# Side-chain swaps in a minibinder against a sigma factor domain protein

The target is a bacterial RNA polymerase sigma factor 70 region 4 type 2 domain-containing protein: MDRLEYILIKIDLKEAYKRLTEREKKIITLYYLEGYKDEEIARLYGINRQNVNRQRKRGISKLKIF

The starting design is an 80-residue minibinder: HKPIKLSQAQLDALERNAKEEVDRIVDYGAEHGPAALPYLRRELLRFIILFADALDAYGEEAADRLVEQIIRIKNEIANQ

Modelled complex:
Amino acid sequence: MDRLEYILIKIDLKEAYKRLTEREKKIITLYYLEGYKDEEIARLYGINRQNVNRQRKRGISKLKIF
Amino acid sequence: HKPIKLSQAQLDALERNAKEEVDRIVDYGAEHGPAALPYLRRELLRFIILFADALDAYGEEAADRLVEQIIRIKNEIANQ
């Protein structure tokens, strides 16, 4: 493994972590890893589905690696 | 909230378990080609979240043990 590539990816991961809000992280986990729909997440947090969708997409964009 | 300090044995176990899991993920990707891309992307996302959780709960040393395995999944996606 290229040592420079390793260091740059580690920096990217730490920057992504800093930019991700706690809510965005929870929404991403529920949607992508636990299979909840935006509508279901919206009910869980007492917010509308559009808000969930916006935060999910914002969170994913912050992870750039994808 | 302060990170919980893990012993070297615990850090080694964390890294070993991550490697074993990513070995299977990469093998699956190599076996199934582009059809595995949705799965590989989901697993990459899961490990990025694990990195973030480890950083918060256990600190930088624990999270750093995951970086090589994250790179392996990323490279497998790129190879598709």
């Amino acid at each position: 493994m290229d040592r420079l590539e390793y260091i740059l990816i580690k920096i990217d991961l730490k920057e992504a972590y800093k930019r991700l809000t706690e809510r965005e992280k929870k929404i991403i986990t529920l949607y992508y890893l636990e299979g909840y729909k935006d509508e279901e997440i919206a009910r869980l947090y007492g917010i509308n589905r559009q808000n969930v969708n916006r935060q999910r997409k914002r969170g994913i964009s912050k992870l750039k690696i994808f | 909230h302060k990170p919980i300090k893990l012993s070297q044995a615990q850090l080694d176990a964390l890294e070993r378990n991550a490697k074993e899991e990513v070995d299977r993920i990469v093998d699956y990707g190599a076996e199934h080609g582009p059809a595995a891309l949705p799965y590989l992307r989901r697993e990459l996302l899961r490990f990025i979240i694990l990195f973030a959780d480890a950083l918060d709960a256990y600190g930088e040393e624990a999270a750093d043990r995951l970086v090589e395995q994250i790179i392996r999944i990323k490279n497998e996606i790129a190879n598709q």

The site is largely helical. It combines hydrophobic and aromatic target residues, including Y6, I9, L13, Y17, Y32 and L33, with the lysines K10, K14 and K25 and both ends of the target chain. The binder meets it mainly with helices 2 and 3.

All structures and outcomes here come from computation, and none from measurement. Each mutant is compared with the running best, which is initially the starting design.

## V to E at position 67

How would V to E at position 67 change the interaction with the target? It is predicted to weaken it greatly.

Binder V67, on helix 3, nestles against target Y6, K10 and L13. With glutamate there, the binder cannot be placed reliably. Burying a charge beside L13 probably costs more than the nearby K10 can repay.

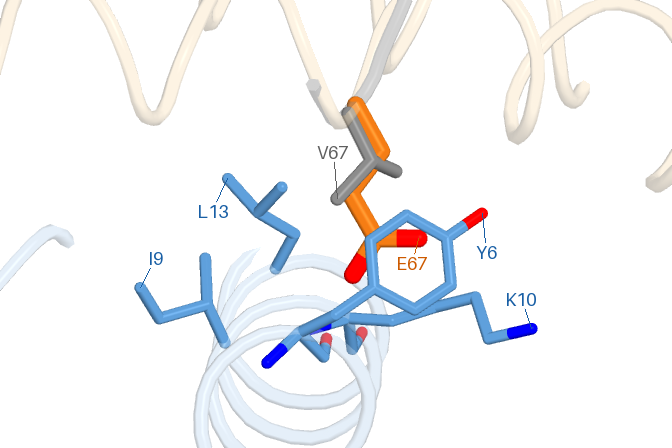
V to E at position 67, overlaid on the earlier pose, with the old side chain gray, the new one orange, and target Y6, I9, K10 and L13 blue. Only one of the repeated predictions is pictured each time, with dashes for its possible hydrogen bonds; a bond that most other predictions lack is treated as absent in the text.

## D to Y at position 56

Does D to Y at position 56 make this a weaker binder? Yes, far weaker in the prediction.

Binder D56, on helix 2, hydrogen-bonds to target Y17. The mutant has no dependable docking arrangement, which suggests that a bulky ring cannot stand in for the short acidic side chain.

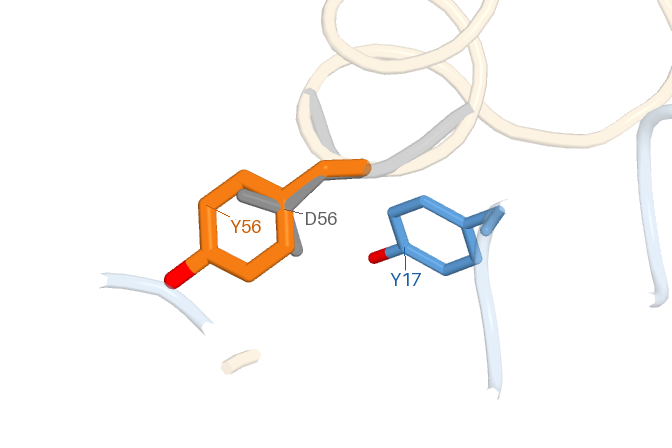
D to Y at position 56, overlaid on the earlier pose beside target Y17.

## E to Y at position 60

Does the mutant with E to Y at position 60 bind less or more avidly than the running best? Less avidly, as modelled.

Binder E60, on helix 3, lies against target K14 and forms a salt bridge with it. Tyrosine removes the negative charge, a likely reason for the decline, though the mutant's placement is too uncertain to show new contacts.

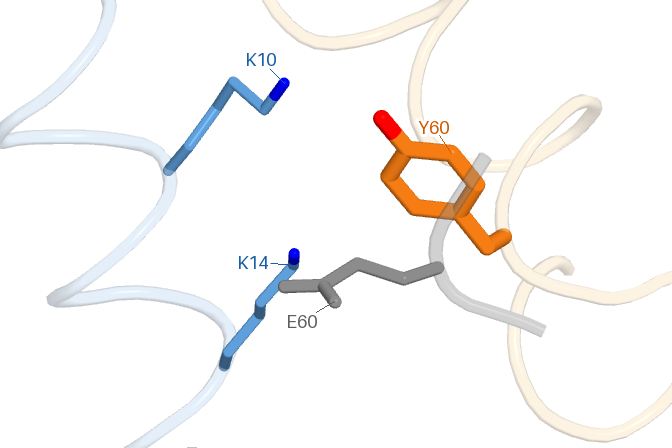
E to Y at position 60, with target K10 and K14.

## A to R at position 52

If the mutant with A to R at position 52 were built, would it beat the running best? Probably not; it is expected to fall far short.

Binder A52 sets its methyl group against target Y17. No trustworthy complex emerges with arginine, whose long, charged side chain probably cannot fit where helix 2 comes so close to the target.

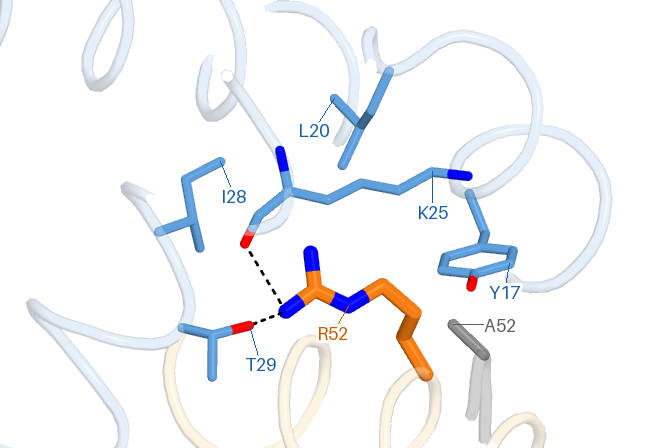
A to R at position 52, with target Y17, L20, K25, I28 and T29.

## L to Q at position 45

Suppose L to Q at position 45 were present. Would this be a poorer binder? No, it is predicted to be a far better one, and it becomes the running best.

Binder L45, on helix 2, touches target I28, Y32 and F66, whereas Q45 touches target I60. Binder I49 now reaches target I28, Y32 and L33. Meanwhile, binder R42 and R46 let go of target L33, and binder I48 leaves target I65. Glutamine may let the helix settle differently, with I49 taking over part of the hydrophobic surface that leucine covered.

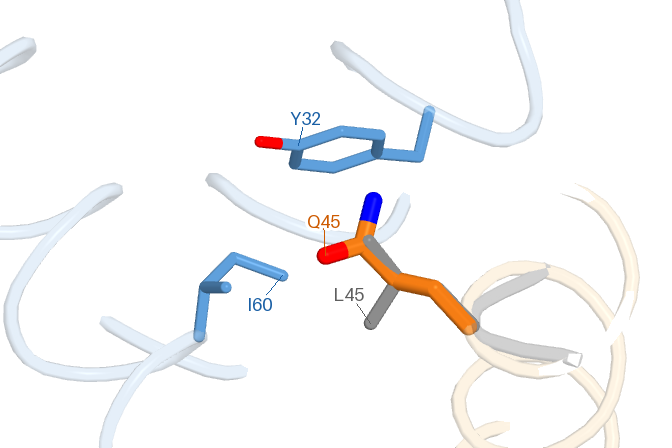
L to Q at position 45, with the old binder overlaid on the new pose beside target Y32 and I60.

## D to R at position 64

Does D to R at position 64 compromise binding? Yes, predicted binding suffers severely.

In the running best, binder D64 on helix 3 makes salt bridges with target K10 and K14. Arginine presumably turns that attraction into repulsion, and the mutant finds no convincing position on the target.

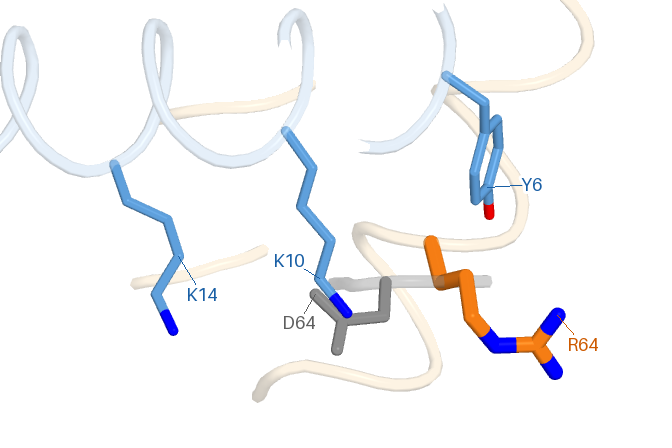
D to R at position 64, with target Y6, K10 and K14.

## D to A at position 53

How would D to A at position 53 change the interaction? It is predicted to strengthen it, so A53 joins Q45 in the running best.

Before the swap, binder D53 on helix 2 hydrogen-bonds to target T29 and touches L33. Alanine gives up the bond but touches both residues. Binder Q45 trades its packing against target I60 for a hydrogen bond to that residue's backbone and a contact with target K64. Binder A52 gains target L63, while binder I49 loses target I28 and L33. A small nonpolar group plausibly suits this spot better than a carboxylate that must shed water.

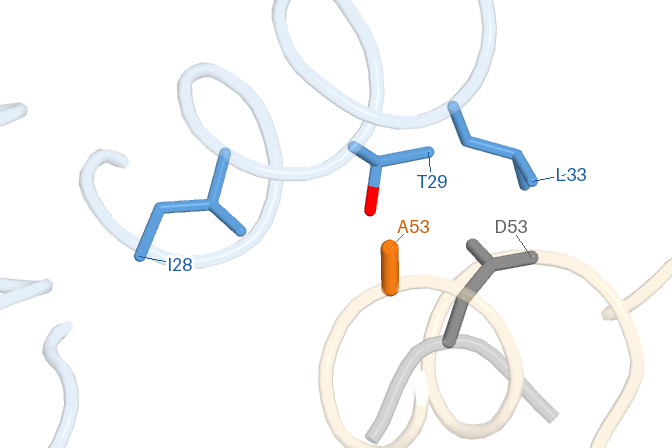
D to A at position 53, with target I28, T29 and L33.

## I to T at position 49

Does I to T at position 49 make this a weaker binder? No, computed binding is about the same, and I49 stays.

Both side chains reach from helix 2 to target Y32 and I60, and binder Q45 regains its packing against that I60. Threonine branches as isoleucine does, which may preserve enough of the fit.

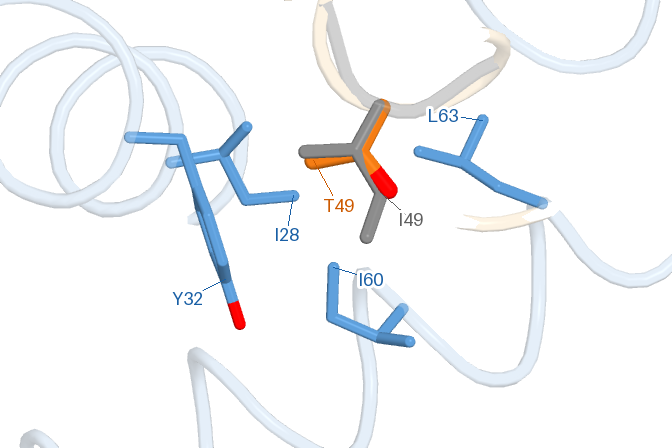
I to T at position 49, with target I28, Y32, I60 and L63.

## H to L at position 1

With H to L at position 1, does the binder hold the target less or more avidly? About equally, by prediction, so the swap is not kept.

Binder H1, in the terminal loop, touches and hydrogen-bonds to target K26. Leucine only grazes that lysine, suggesting that the bond from this chain end is worth little.

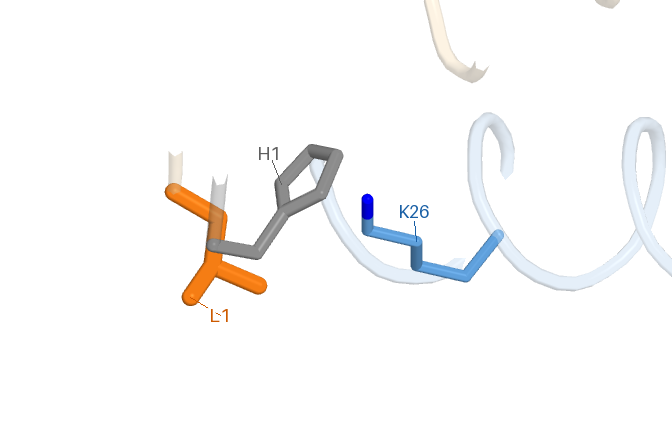
H to L at position 1, with target K26.

## I to Y at position 48

Would a mutant built with I to Y at position 48 beat the running best? Probably not; its modelled binding is far poorer.

Binder I48, on helix 2, fits among target L13, L63 and F66. Tyrosine keeps L13 but exchanges the other two for target I65. Binder Q45 also loses its hydrogen bond to the target backbone, and binder V67 and K74 lose target L13 and F66, respectively. The ring seems too large for this hydrophobic pocket, disturbing contacts on both helices.

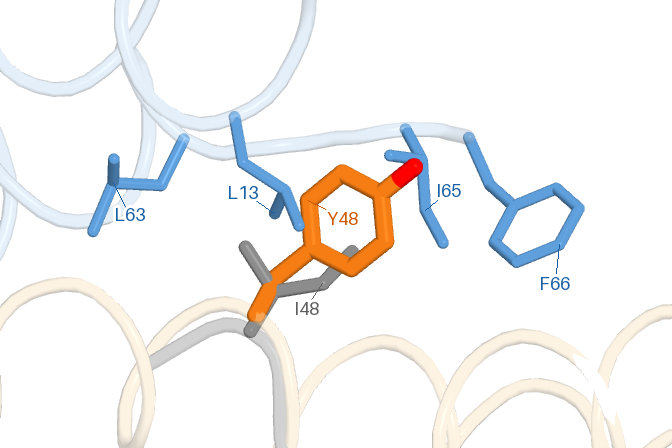
I to Y at position 48, with target L13, L63, I65 and F66.

## K to M at position 74

Suppose the binder carried K to M at position 74. Would it bind more poorly? No, it is expected to do about as well, and K74 stays.

Either side chain on helix 3 rests against target I9 and F66. Lysine probably contributes through its hydrocarbon stem, which methionine can mimic.

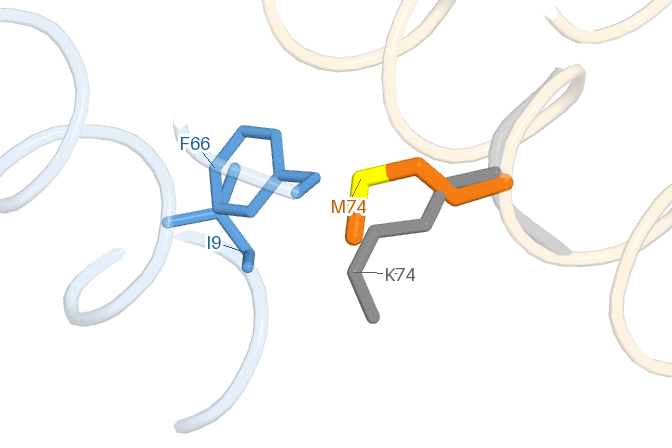
K to M at position 74, with target I9 and F66.

## I to M at position 49

Does I to M at position 49 compromise binding? No, predicted binding holds level, and the running best is unchanged.

Methionine keeps target Y32 and I60 and adds I28 and L63. Other contacts form elsewhere, but binder A52 loses target L63, and binder V67 and I70 lose target L13. The gains and losses may cancel. Together with threonine, this suggests a position that tolerates some variation in size.

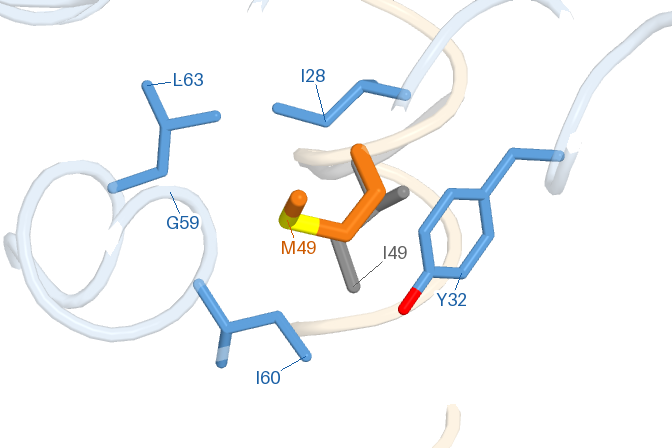
I to M at position 49, with target I28, Y32, G59, I60 and L63.

## I to R at position 71

How would I to R at position 71 change the interaction? Hardly at all in the prediction, so I71 stays.

Binder I71, on helix 3, contacts target M1, E5, Y6 and I9. Arginine keeps E5 and I9 and makes a salt bridge with E5. That pairing may offset the losses, which include the bridge from binder D64 to target K10.

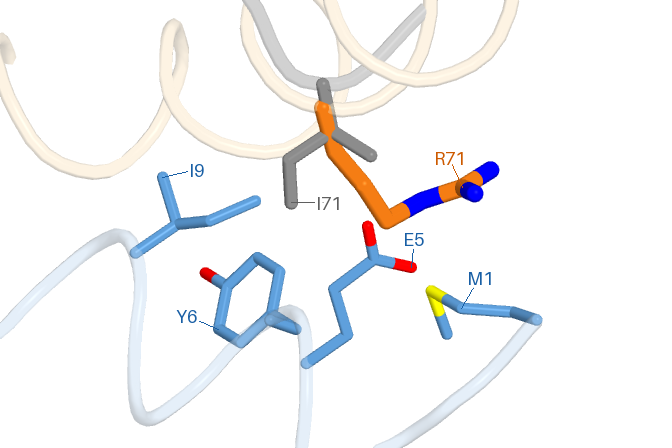
I to R at position 71, with target M1, E5, Y6 and I9.

## H to N at position 1

Does H to N at position 1 weaken the binder? No, modelled binding is essentially unchanged, and the swap is set aside.

Asparagine can form hydrogen bonds, yet it merely brushes target K26, histidine's partner. As with leucine, that bond appears dispensable.

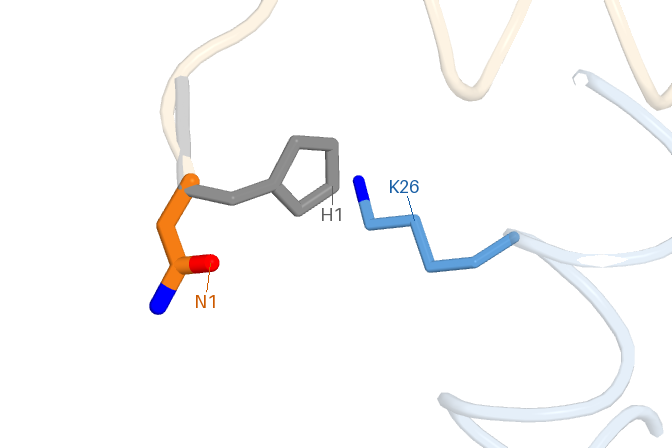
H to N at position 1, with target K26.

## I to E at position 71

Does the mutant with I to E at position 71 bind less or more avidly than the running best? Far less avidly, as computed.

Glutamate touches target M1 and hydrogen-bonds to its backbone, but loses isoleucine's contacts with target E5, Y6 and I9. The whole binder shifts. Some new contacts form, while binder Q45 parts from target I60 and K64, and binder I48 from target L13. Since arginine is tolerated here, the likely problem is a negative charge near target E5.

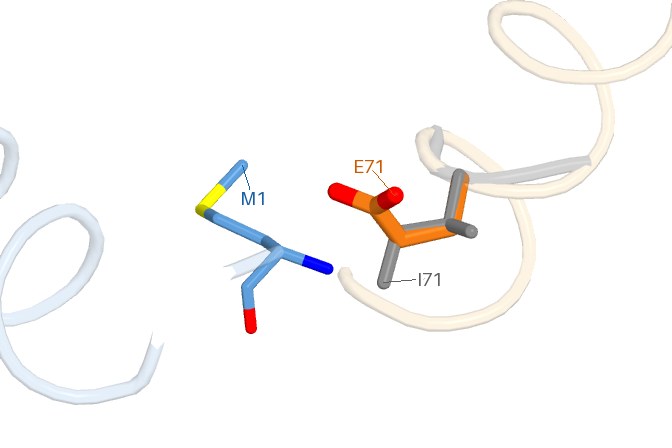
I to E at position 71, with the old binder overlaid on the new pose beside target M1.

## L to K at position 55

If built, would the mutant with L to K at position 55 outdo the running best? Probably not; they are predicted to be even, and L55 stays.

Lysine leans from helix 2 onto target Y17 as leucine does, presumably using its nonpolar stem. Binder D56 now bonds to Y17 through its backbone instead, and binder F51 loses target K14, with no evident net cost.

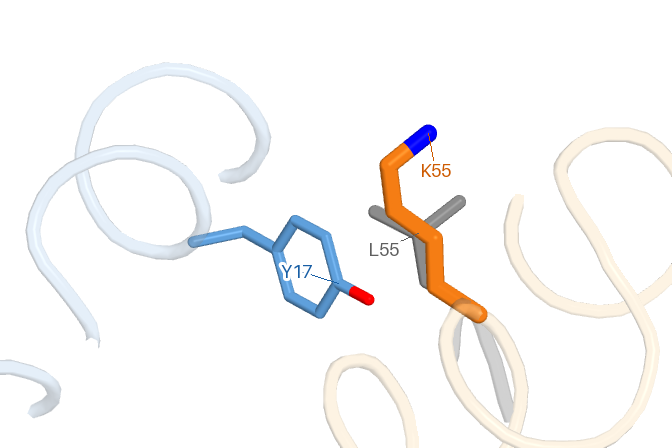
L to K at position 55, with target Y17.

## Y to F at position 58

Suppose Y to F at position 58 were present. Would binding be poorer? No, it is computed to be about as good as before, and Y58 remains.

Both rings, on helix 2, lie against target L33, so the tyrosine hydroxyl seems unnecessary for this contact.

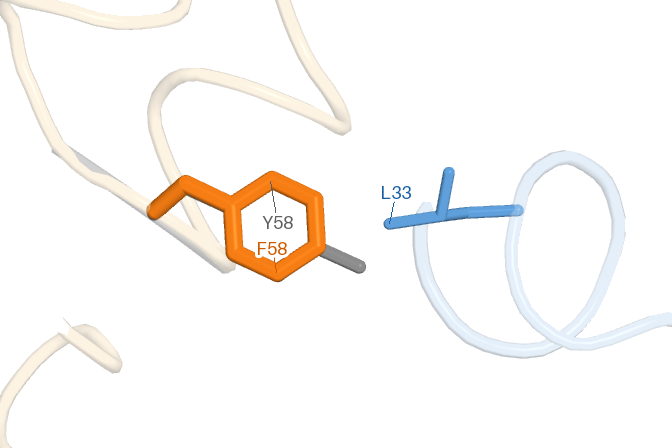
Y to F at position 58, with target L33.

## H to D at position 1

Does H to D at position 1 compromise binding? No, binding is expected to stay much the same, and H1 is retained.

Aspartate could in principle pair with target K26, but it scarcely reaches the lysine to which histidine bonds. A mobile chain end would explain why leucine, asparagine and aspartate all make so little difference.

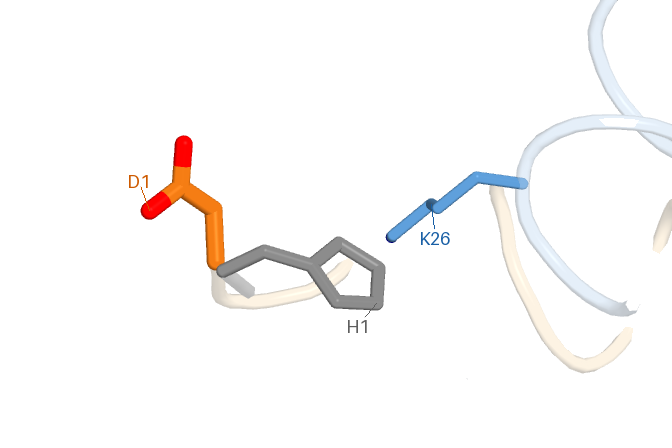
H to D at position 1, with target K26.

## L to K at position 50

How would L to K at position 50 change the interaction? The prediction shows no real change, and the swap is not carried forward.

Although binder position 50 lies on helix 2, neither side chain makes a consistent contact with the target, which probably accounts for the tolerance.

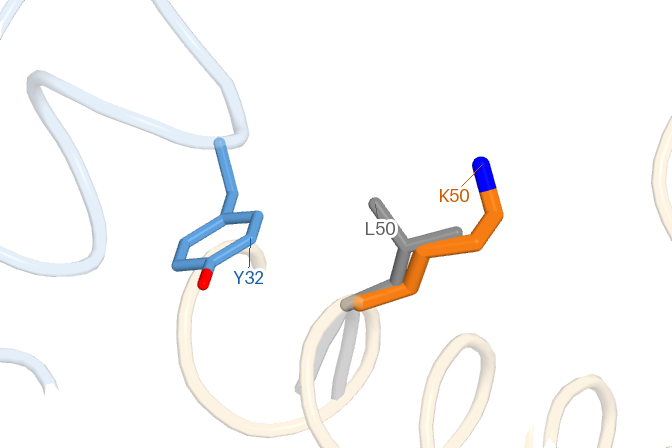
L to K at position 50, with target Y32.

## The overall best design

The best design carries L to Q at position 45 and D to A at position 53, and is predicted to bind far better than the start.

Its sequence is: HKPIKLSQAQLDALERNAKEEVDRIVDYGAEHGPAALPYLRRELQRFIILFAAALDAYGEEAADRLVEQIIRIKNEIANQ

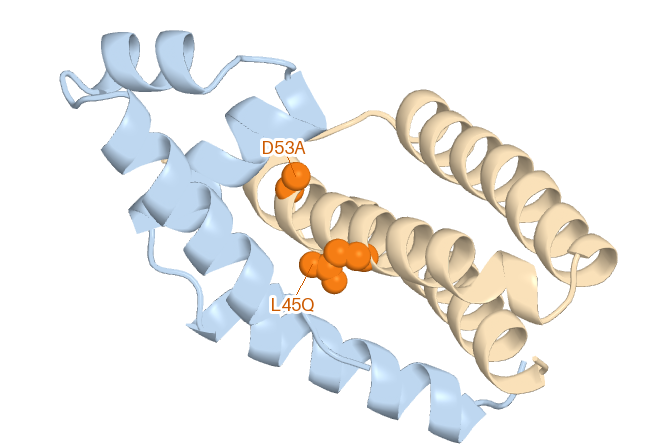
The final complex, with the target pale blue, the binder pale orange, and the changed side chains Q45 and A53 as orange spheres.

## What this target wants from a binder

The predictions favor a closely fitted hydrophobic center, with binder I48, F51, V67 and I70 gathered around target L13. Along helix 2, they favor glutamine at position 45, within reach of the backbone of target I60, and small side chains at positions 52 and 53.

Beside that center, they favor acidic residues facing the target's lysines. Binder E60 pairs with target K14, and binder D64 with target K10 and K14. In the final complex, binder D56 pairs with target K26 and hydrogen-bonds to target Y17 and T29.

Other binder positions allow a choice: isoleucine, threonine or methionine at 49, leucine or lysine at 55, tyrosine or phenylalanine at 58, isoleucine or arginine at 71, and lysine or methionine at 74. The swaps tried at positions 1 and 50 matter little.

The predictions argue against putting tyrosine at binder position 48 or arginine at 52, replacing the acids at 56 and 60 with tyrosine, reversing the charge at 64, and placing glutamate at 67 or 71.